The target was the anti-sigma factor antagonist.

Target sequence: MDLSVSSTEQGAVTVVHVAGEIDVYTAPLLREVLDKQVAAGRTSLVVDLEKVTFMDSTGLGVLVGRLKLVRGQNGALRIVSAQERILKVFKITGLDKVFHIYPTVDEAVEASDSNSV

Starting minibinder sequence: GLEELAFELFRLFVELFRYQDDGDEENMERTLEQINRLHRRMVRAMGLKNAEELLEFVAERAREMVETGDEDESYYRDPIRAFLERIFRRQ

Backbone model:
């Protein structure tokens, strides 16, 4: 039931690294961290789920709400995951059609640079 | 019962997919929370593995309904009942 969240900046892109479990108890922390990035003017986000070991639909809900938030400020929210278990949660809920999902942080950042308008 | 909970879960996925088509992220977030609560109830009632199989089954049926434009939800009660009966036969 632990979640750790940290961020790094690569040019205009903020990479938010998430590790642990995203569930009803930890989702508020993820929401708070993402909201702080947006409040600080960082609206080009990559959410890195590579070290996430569990995520439920409440966690997905947080990401959807933050996608709406950044889009309202002409930003973007991209997802990094290559874990079959995590990708399955996106697929079952249809959110693989809503989010741009990349297998690596480098690919997500590269996509942000080429689509920097 | 389990049939009604499973049908309710199916209806939540129909709502989710319709909100996705409409780009209604606020209602998507709310619906995803409701799906999680109902899924957790199903895990308690039938165990993790069975609940995960049911979740996948009802989500797929809901996607079929939305993609085909079918407006009669009651049409999906029989497939859901049959799926639950198959799960119980394996016990």
């Amino acid at each position: 039931m632990d979640l750790s969240v940290s961020s790094t900046e690569q040019g205009a892109v903020t990479v938010v690294h998430v590790a642990g479990e995203i569930d009803v108890y930890t989702a508020p922390l993820l929401r708070e961290v993402l909201d702080k990035q947006v409040a600080a003017g960082r609206t080009s986000l990559v959410v890195d789920l590579e070290k996430v070991t569990f995520m439920d639909s409440t966690g997905l809900g947080v990401l959807v709400g933050r996608l709406k938030l950044v889009r309202g400020q002409n930003g973007a929210l991209r997802i990094v995951s290559a874990q079959e278990r995590i990708l399955k949660v996106f697929k079952i809920t249809g959110l693989d059609k809503v989010f741009h999902i990349y297998p690596t942080v480098d690919e997500a950042v590269e996509a942000s640079d080429s689509n920097s308008v | 019962g389990l049939e009604e909970l499973a049908f309710e879960l199916f209806r939540l996925f129909v709502e989710l997919f319709r909100y996705q088509d409409d780009g209604d992220e606020e209602n998507m977030e709310r619906t995803l929370e409701q799906i999680n609560r109902l899924h957790r109830r199903m895990v308690r009632a039938m165990g993790l593995k069975n609940a995960e199989e049911l979740l996948e089954f009802v989500a797929e049926r809901a996607r079929e309904m939305v993609e085909t434009g079918d407006e009669d939800e009651s049409y999906y009660r029989d497939p859901i009942r049959a799926f639950l009966e198959r799960i119980f036969r394996r016990q």

Every structure and binding effect described here was computed, not measured.

The first candidate carried Q20M and R63E. In the binder, Q20 on helix 1 had rested against target G94 and V98, while R63 on helix 3 had hydrogen-bonded to the backbone of target K91, near the like-charged K97. With the binder so modified, predicted affinity fell far below that of the starting design. No reliable bound arrangement emerged, so contacts could not explain the loss.

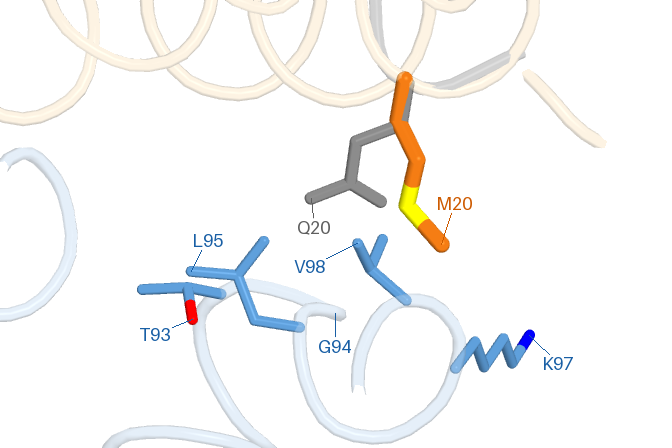
Q20M, overlaid on the earlier pose near target G94 and V98, with the old side chain gray, the new one orange and target residues blue. Here and below, any dashes link polar atoms that lie close in one sampled model; the text counts only contacts that most of the models share.

The second candidate paired Q20M, again beside target G94 and V98, with R37A, at a helix 2 position without a lasting target contact. What the pair produced was much weaker predicted binding. M20 kept both neighbors and added target L95, and A37 made no steady contact, which left the drop unexplained.

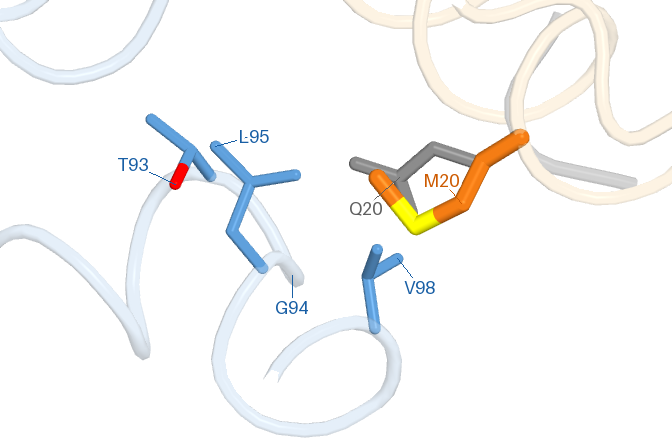
Q20M beside target G94, L95 and V98.

Next, Q20M was combined with N36Q. On helix 2, N36 had hydrogen-bonded to target D56 and T58 and made a backbone hydrogen bond with S57. With these mutations made, the binder was predicted to bind far worse. It could not be placed on the target with confidence. A longer amide may have misaligned the hydrogen bonds, although N36Q was not tested alone.

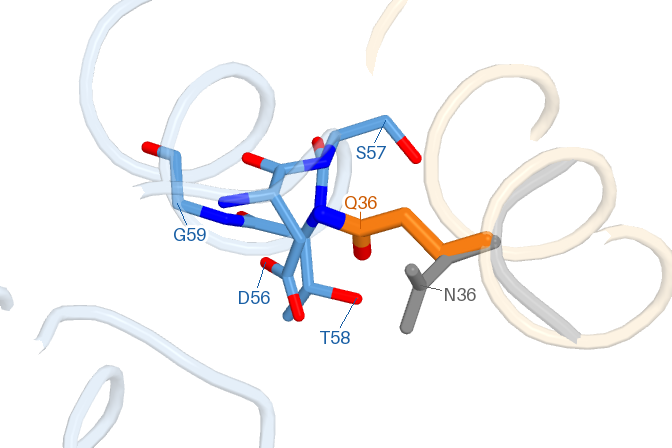
N36Q, overlaid on the earlier pose near target D56, S57 and T58.

M28K and L32Q changed two hydrophobic residues of helix 2. M28 had touched target V64, and L32 had nestled among target S57, L60, G61, T93 and L95. With both in place, predicted binding was far weaker than for the running best, still the starting design. The bound position was uncertain, but polar groups would plausibly be costly to bury against this largely nonpolar surface.

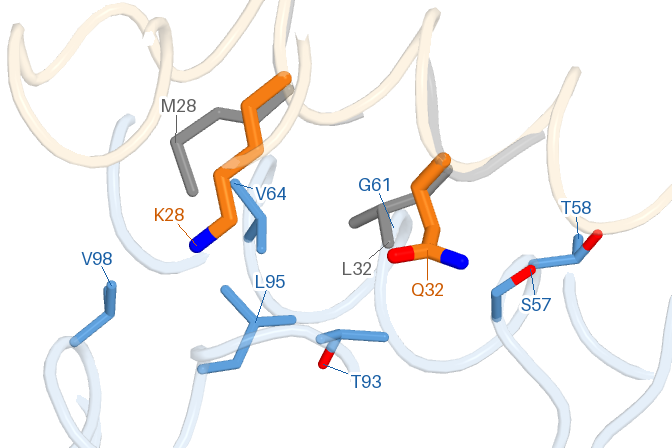
L32Q and M28K, overlaid on the earlier pose near target G61, V64 and L95.

The fifth candidate introduced E33Y and R40M on helix 2 and L48R on helix 3. E33 had only grazed target T58, R40 had grazed target V24 and Y25, and L48 had no regular partner on the target. When these were modeled, the complex was stabilized, and the candidate became the running best. Y33 lay against target T58 and G61 and hydrogen-bonded to target R31, while M40 and R48 made no lasting contact. A ring covering the surface left open by glycine was the likeliest benefit, though the mutations were not separated.

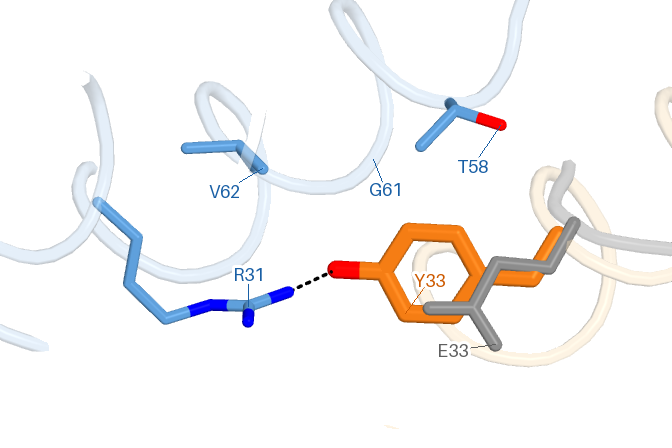
E33Y with target R31, T58 and G61.

L16M, F17Y and E52A followed. L16 and F17 on helix 1 had both leaned on target T93, and E52 on helix 3 had brushed target K88. Once these were in the sequence, predicted affinity was much lower. M16 still met target T93, Y17 traded that contact for a hydrogen bond to the backbone of target I92, and A52 had no steady partner. Binder F13 also lost target I92 and T93, suggesting that the new bond did not make up for disturbed packing.

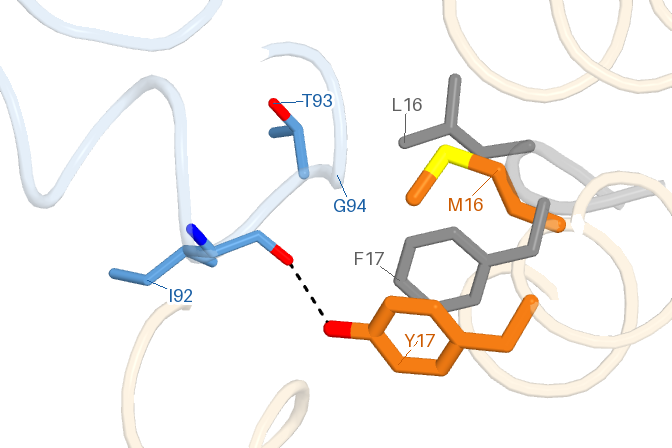
F17Y and L16M near target I92 and T93.

The seventh candidate carried Y33H and N36H, replacing the tyrosine that met target R31, T58 and G61 and the asparagine that met target D56, S57 and T58. Through these mutations, computed affinity fell sharply. H33 scarcely reached target T58. H36 kept the backbone bond with target S57 but lost the contact with D56 and the hydrogen bond to T58. Histidine probably reproduced neither tyrosine's reach nor asparagine's geometry.

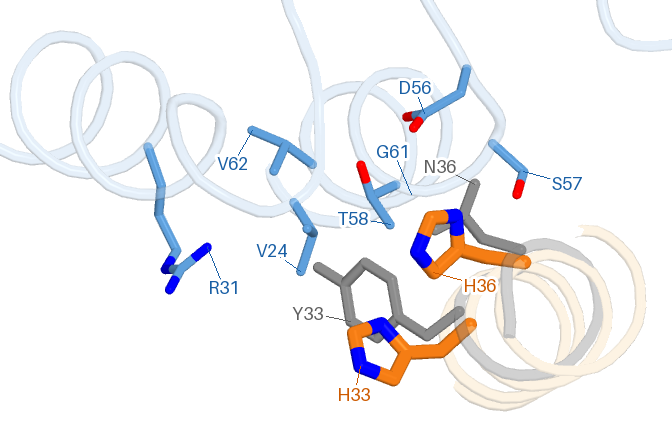
N36H and Y33H near target D56, S57, T58 and G61.

E25L and L55Y came next. E25 on helix 2 had lain against target V64 and K68 and formed a salt bridge with R71, while L55 on helix 3 had no steady target contact in the running best. What they produced was tighter predicted binding, and both were carried forward. L25 fitted against target V64, L67 and K68, and Y55 reached target I92. Binder E29 gained target G65 and binder N36 gained hydrogen bonds to target D56 and S57, although binder F13 and M28 lost contacts. Added nonpolar burial at either site may have outweighed the lost salt bridge.

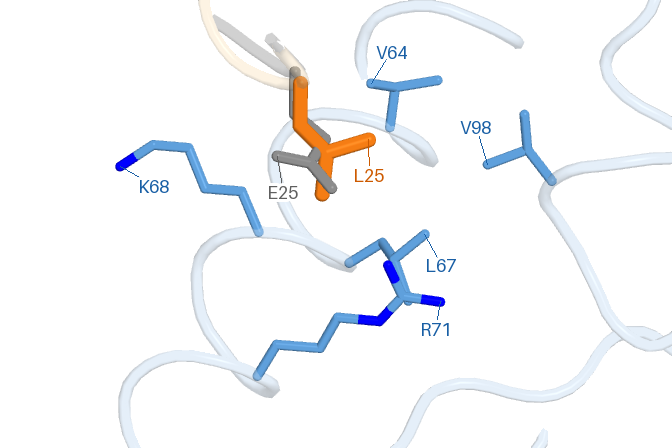
E25L among target V64, L67, K68 and R71.

The ninth candidate combined L16H, D21R and R63E. L16 had touched target T93, D21 on helix 1 had no lasting contact, and R63 had hydrogen-bonded to the backbone of target K91 and I92. With these made, the binder was expected to bind about equally well, and the running best stayed. H16 bonded to the backbone of target T93 and touched L95, R21 remained unengaged, and binder E63 and E67 formed salt bridges with target K97. The new interactions seemed to roughly balance those given up.

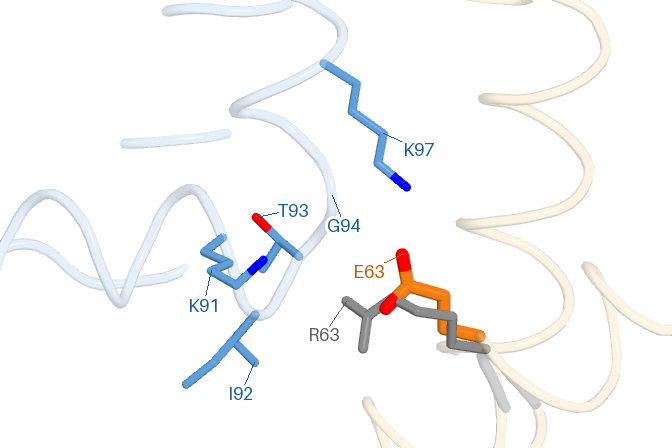
R63E near target K91, I92 and K97.

L32W and Y55K replaced the leucine seated among target S57, L60, G61, V64 and L95 and the tyrosine on target I92. With the pair in place, modeled binding was far weaker than for the running best. No trustworthy complex was obtained. Tryptophan may have been too large for the leucine's hollow, and lysine may have been a poor partner for isoleucine.

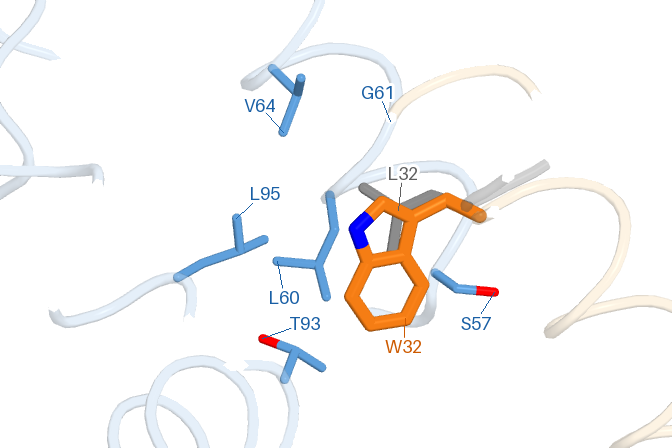
L32W with target L60, G61, V64 and L95.

The eleventh candidate joined Q20M to R90A. Q20 had contacted target G94 and V98, with a hydrogen bond to the G94 backbone, and R90 on helix 4 had no steady target contact. When the pair was modeled, the stability of the complex was essentially unaffected, and neither was kept. M20 exchanged the hydrogen bond for contact with target L95, while binder L16 lost target T93. Methionine thus appeared tolerable here, so the earlier losses with Q20M may have reflected its companion mutations or the different background.

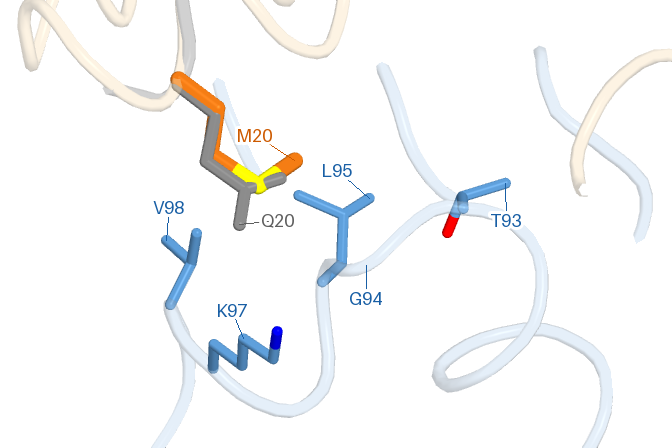
Q20M near target T93, G94, L95 and V98.

F17Y and L25D altered the phenylalanine on target T93 and the leucine on target V64, L67 and K68. Once both were in the sequence, computed affinity was lower. Y17 kept target T93 and bonded to the I92 backbone. D25 formed a salt bridge with target R71 and still touched K68, but let go of V64 and L67, and binder N36 lost a hydrogen bond to target S57. This was consistent with position 25 gaining more from packing than from charge, though F17Y could have contributed.

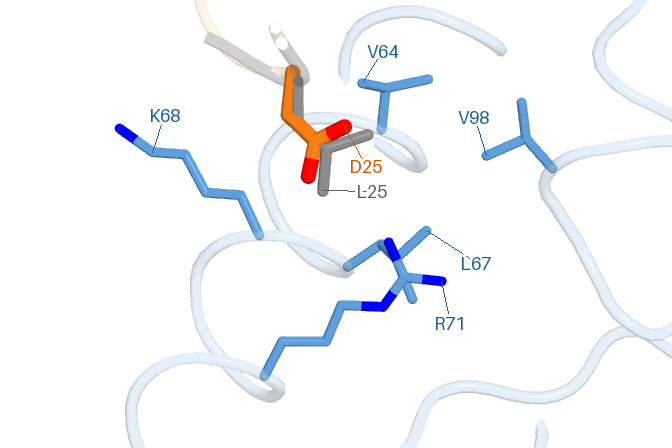
L25D among target V64, L67, K68 and R71.

The thirteenth candidate carried N36L and R63N. N36 had hydrogen-bonded to target D56, S57 and T58, and R63 to the backbone of target K91 and I92. Modified in this way, the binder lost a great deal of predicted affinity. L36 touched only target T58 and N63 had no lasting contact, although binder E67 paired with target K97. Leucine resembles asparagine in size but its side chain cannot hydrogen-bond, a likely handicap at this polar site.

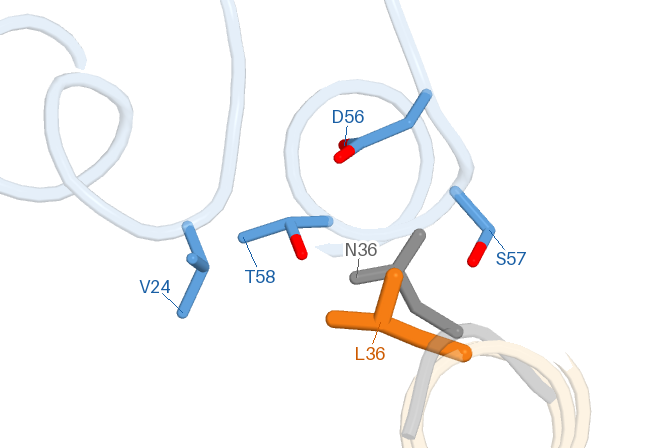
N36L beside target D56, S57 and T58.

L16I, N36P and E56N were then made together. L16 had rested on target T93, N36 had held target D56 through T58, and binder E56 on helix 3 had touched target I92 and formed a salt bridge with K88. The result was weaker predicted binding. I16 and P36 only skimmed the old partners, and binder N56 kept target I92 without the salt bridge. Binder Y33 gained a bond to the backbone of target V62 and binder I35 reached target S57, which perhaps cushioned the losses.

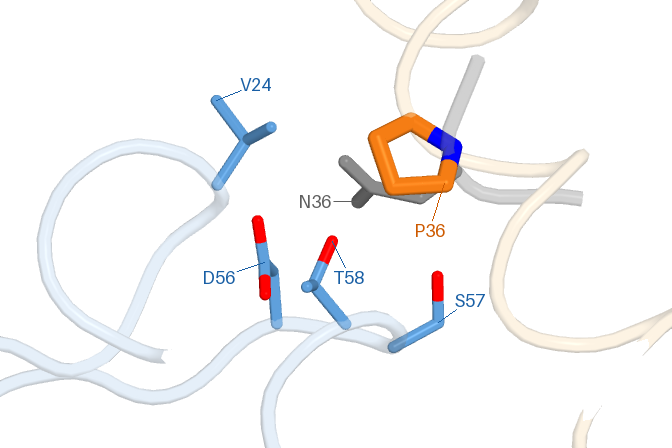
N36P beside target D56, S57 and T58.

The fifteenth candidate carried F17Q, L25F and E29Y. F17 had touched target T93, L25 had covered target V64, L67 and K68, and E29 on helix 2 had lain over target G61 and G65. With these made, the binder was predicted to bind far worse. Q17 lost its contact, F25 added target R71, and Y29 kept only target G61. Binder E26 and N36 came away from target K68 and D56, respectively, so the two rings may have shifted helix 2.

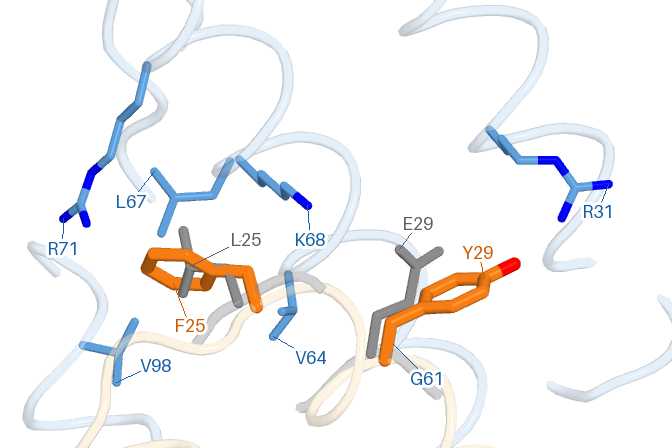
L25F and E29Y near target G61, V64, L67, K68 and R71.

E29Y was also combined with Y33I and R63H. E29 had spanned target G61 and G65, Y33 had covered target T58 and G61, and R63 had bonded to the backbone of target K91 and I92. With these in place, expected binding was weaker than for the running best. Y29 retained only target G61, I33 only target T58, and H63 merely brushed target K97. Binder N36 also lost a hydrogen bond to target S57, so the cost may have been shared among several sites.

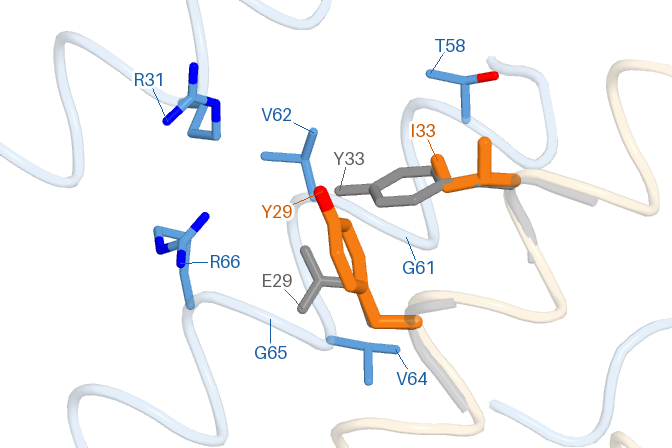
E29Y and Y33I near target T58, G61 and G65.

The seventeenth candidate carried E15A on helix 1 and Q91N at the binder's C-terminus, where neither old residue had steadily met the target. When these were modeled, the complex was about as stable as before, and the running best stayed. The new residues were equally unengaged, which probably explained the lack of effect.

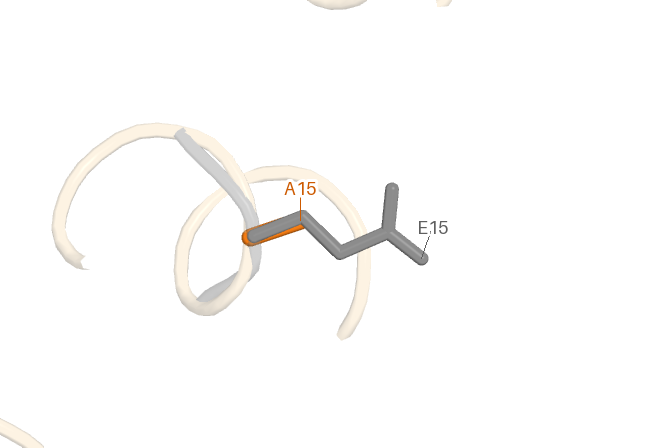
E15A, with no target residue close enough to be drawn.

The best design overall was the eighth candidate, which carried E25L, E33Y, R40M, L48R and L55Y. It had a confidently modeled interface and was predicted to bind far better than the start.

Final sequence: GLEELAFELFRLFVELFRYQDDGDLENMERTLYQINRLHMRMVRAMGRKNAEELYEFVAERAREMVETGDEDESYYRDPIRAFLERIFRRQ

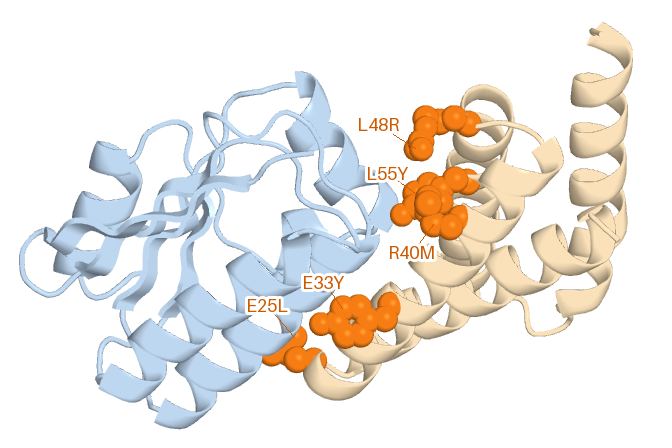
The final complex, with the target pale blue, the binder pale orange and side chains that differ from the start as orange spheres.

The predictions favored an interface centered on binder helix 2, though each position's preference was inferred from mutations made in groups. They favored leucine at 32 among target L60, G61, V64 and L95, and asparagine at 36 to hydrogen-bond with target D56, S57 and T58. Around these, they favored tyrosine at 33 over target T58 and G61, leucine at 25 against target V64, L67 and K68, and glutamate at 29 across target G61 and G65. On the flanks, binder L16, F17 and Q20 covered target T93, G94 and V98, while binder Y55, E56 and R63 held target K88, K91 and I92. Binder positions 16, 20 and 63 tolerated some replacements that offered alternative contacts.

The predictions disfavored candidates with a polar or oversized residue at binder position 32, any tested replacement of N36 or F17, a smaller residue at 33, tyrosine at 29, or a salt bridge at 25 in place of hydrophobic packing.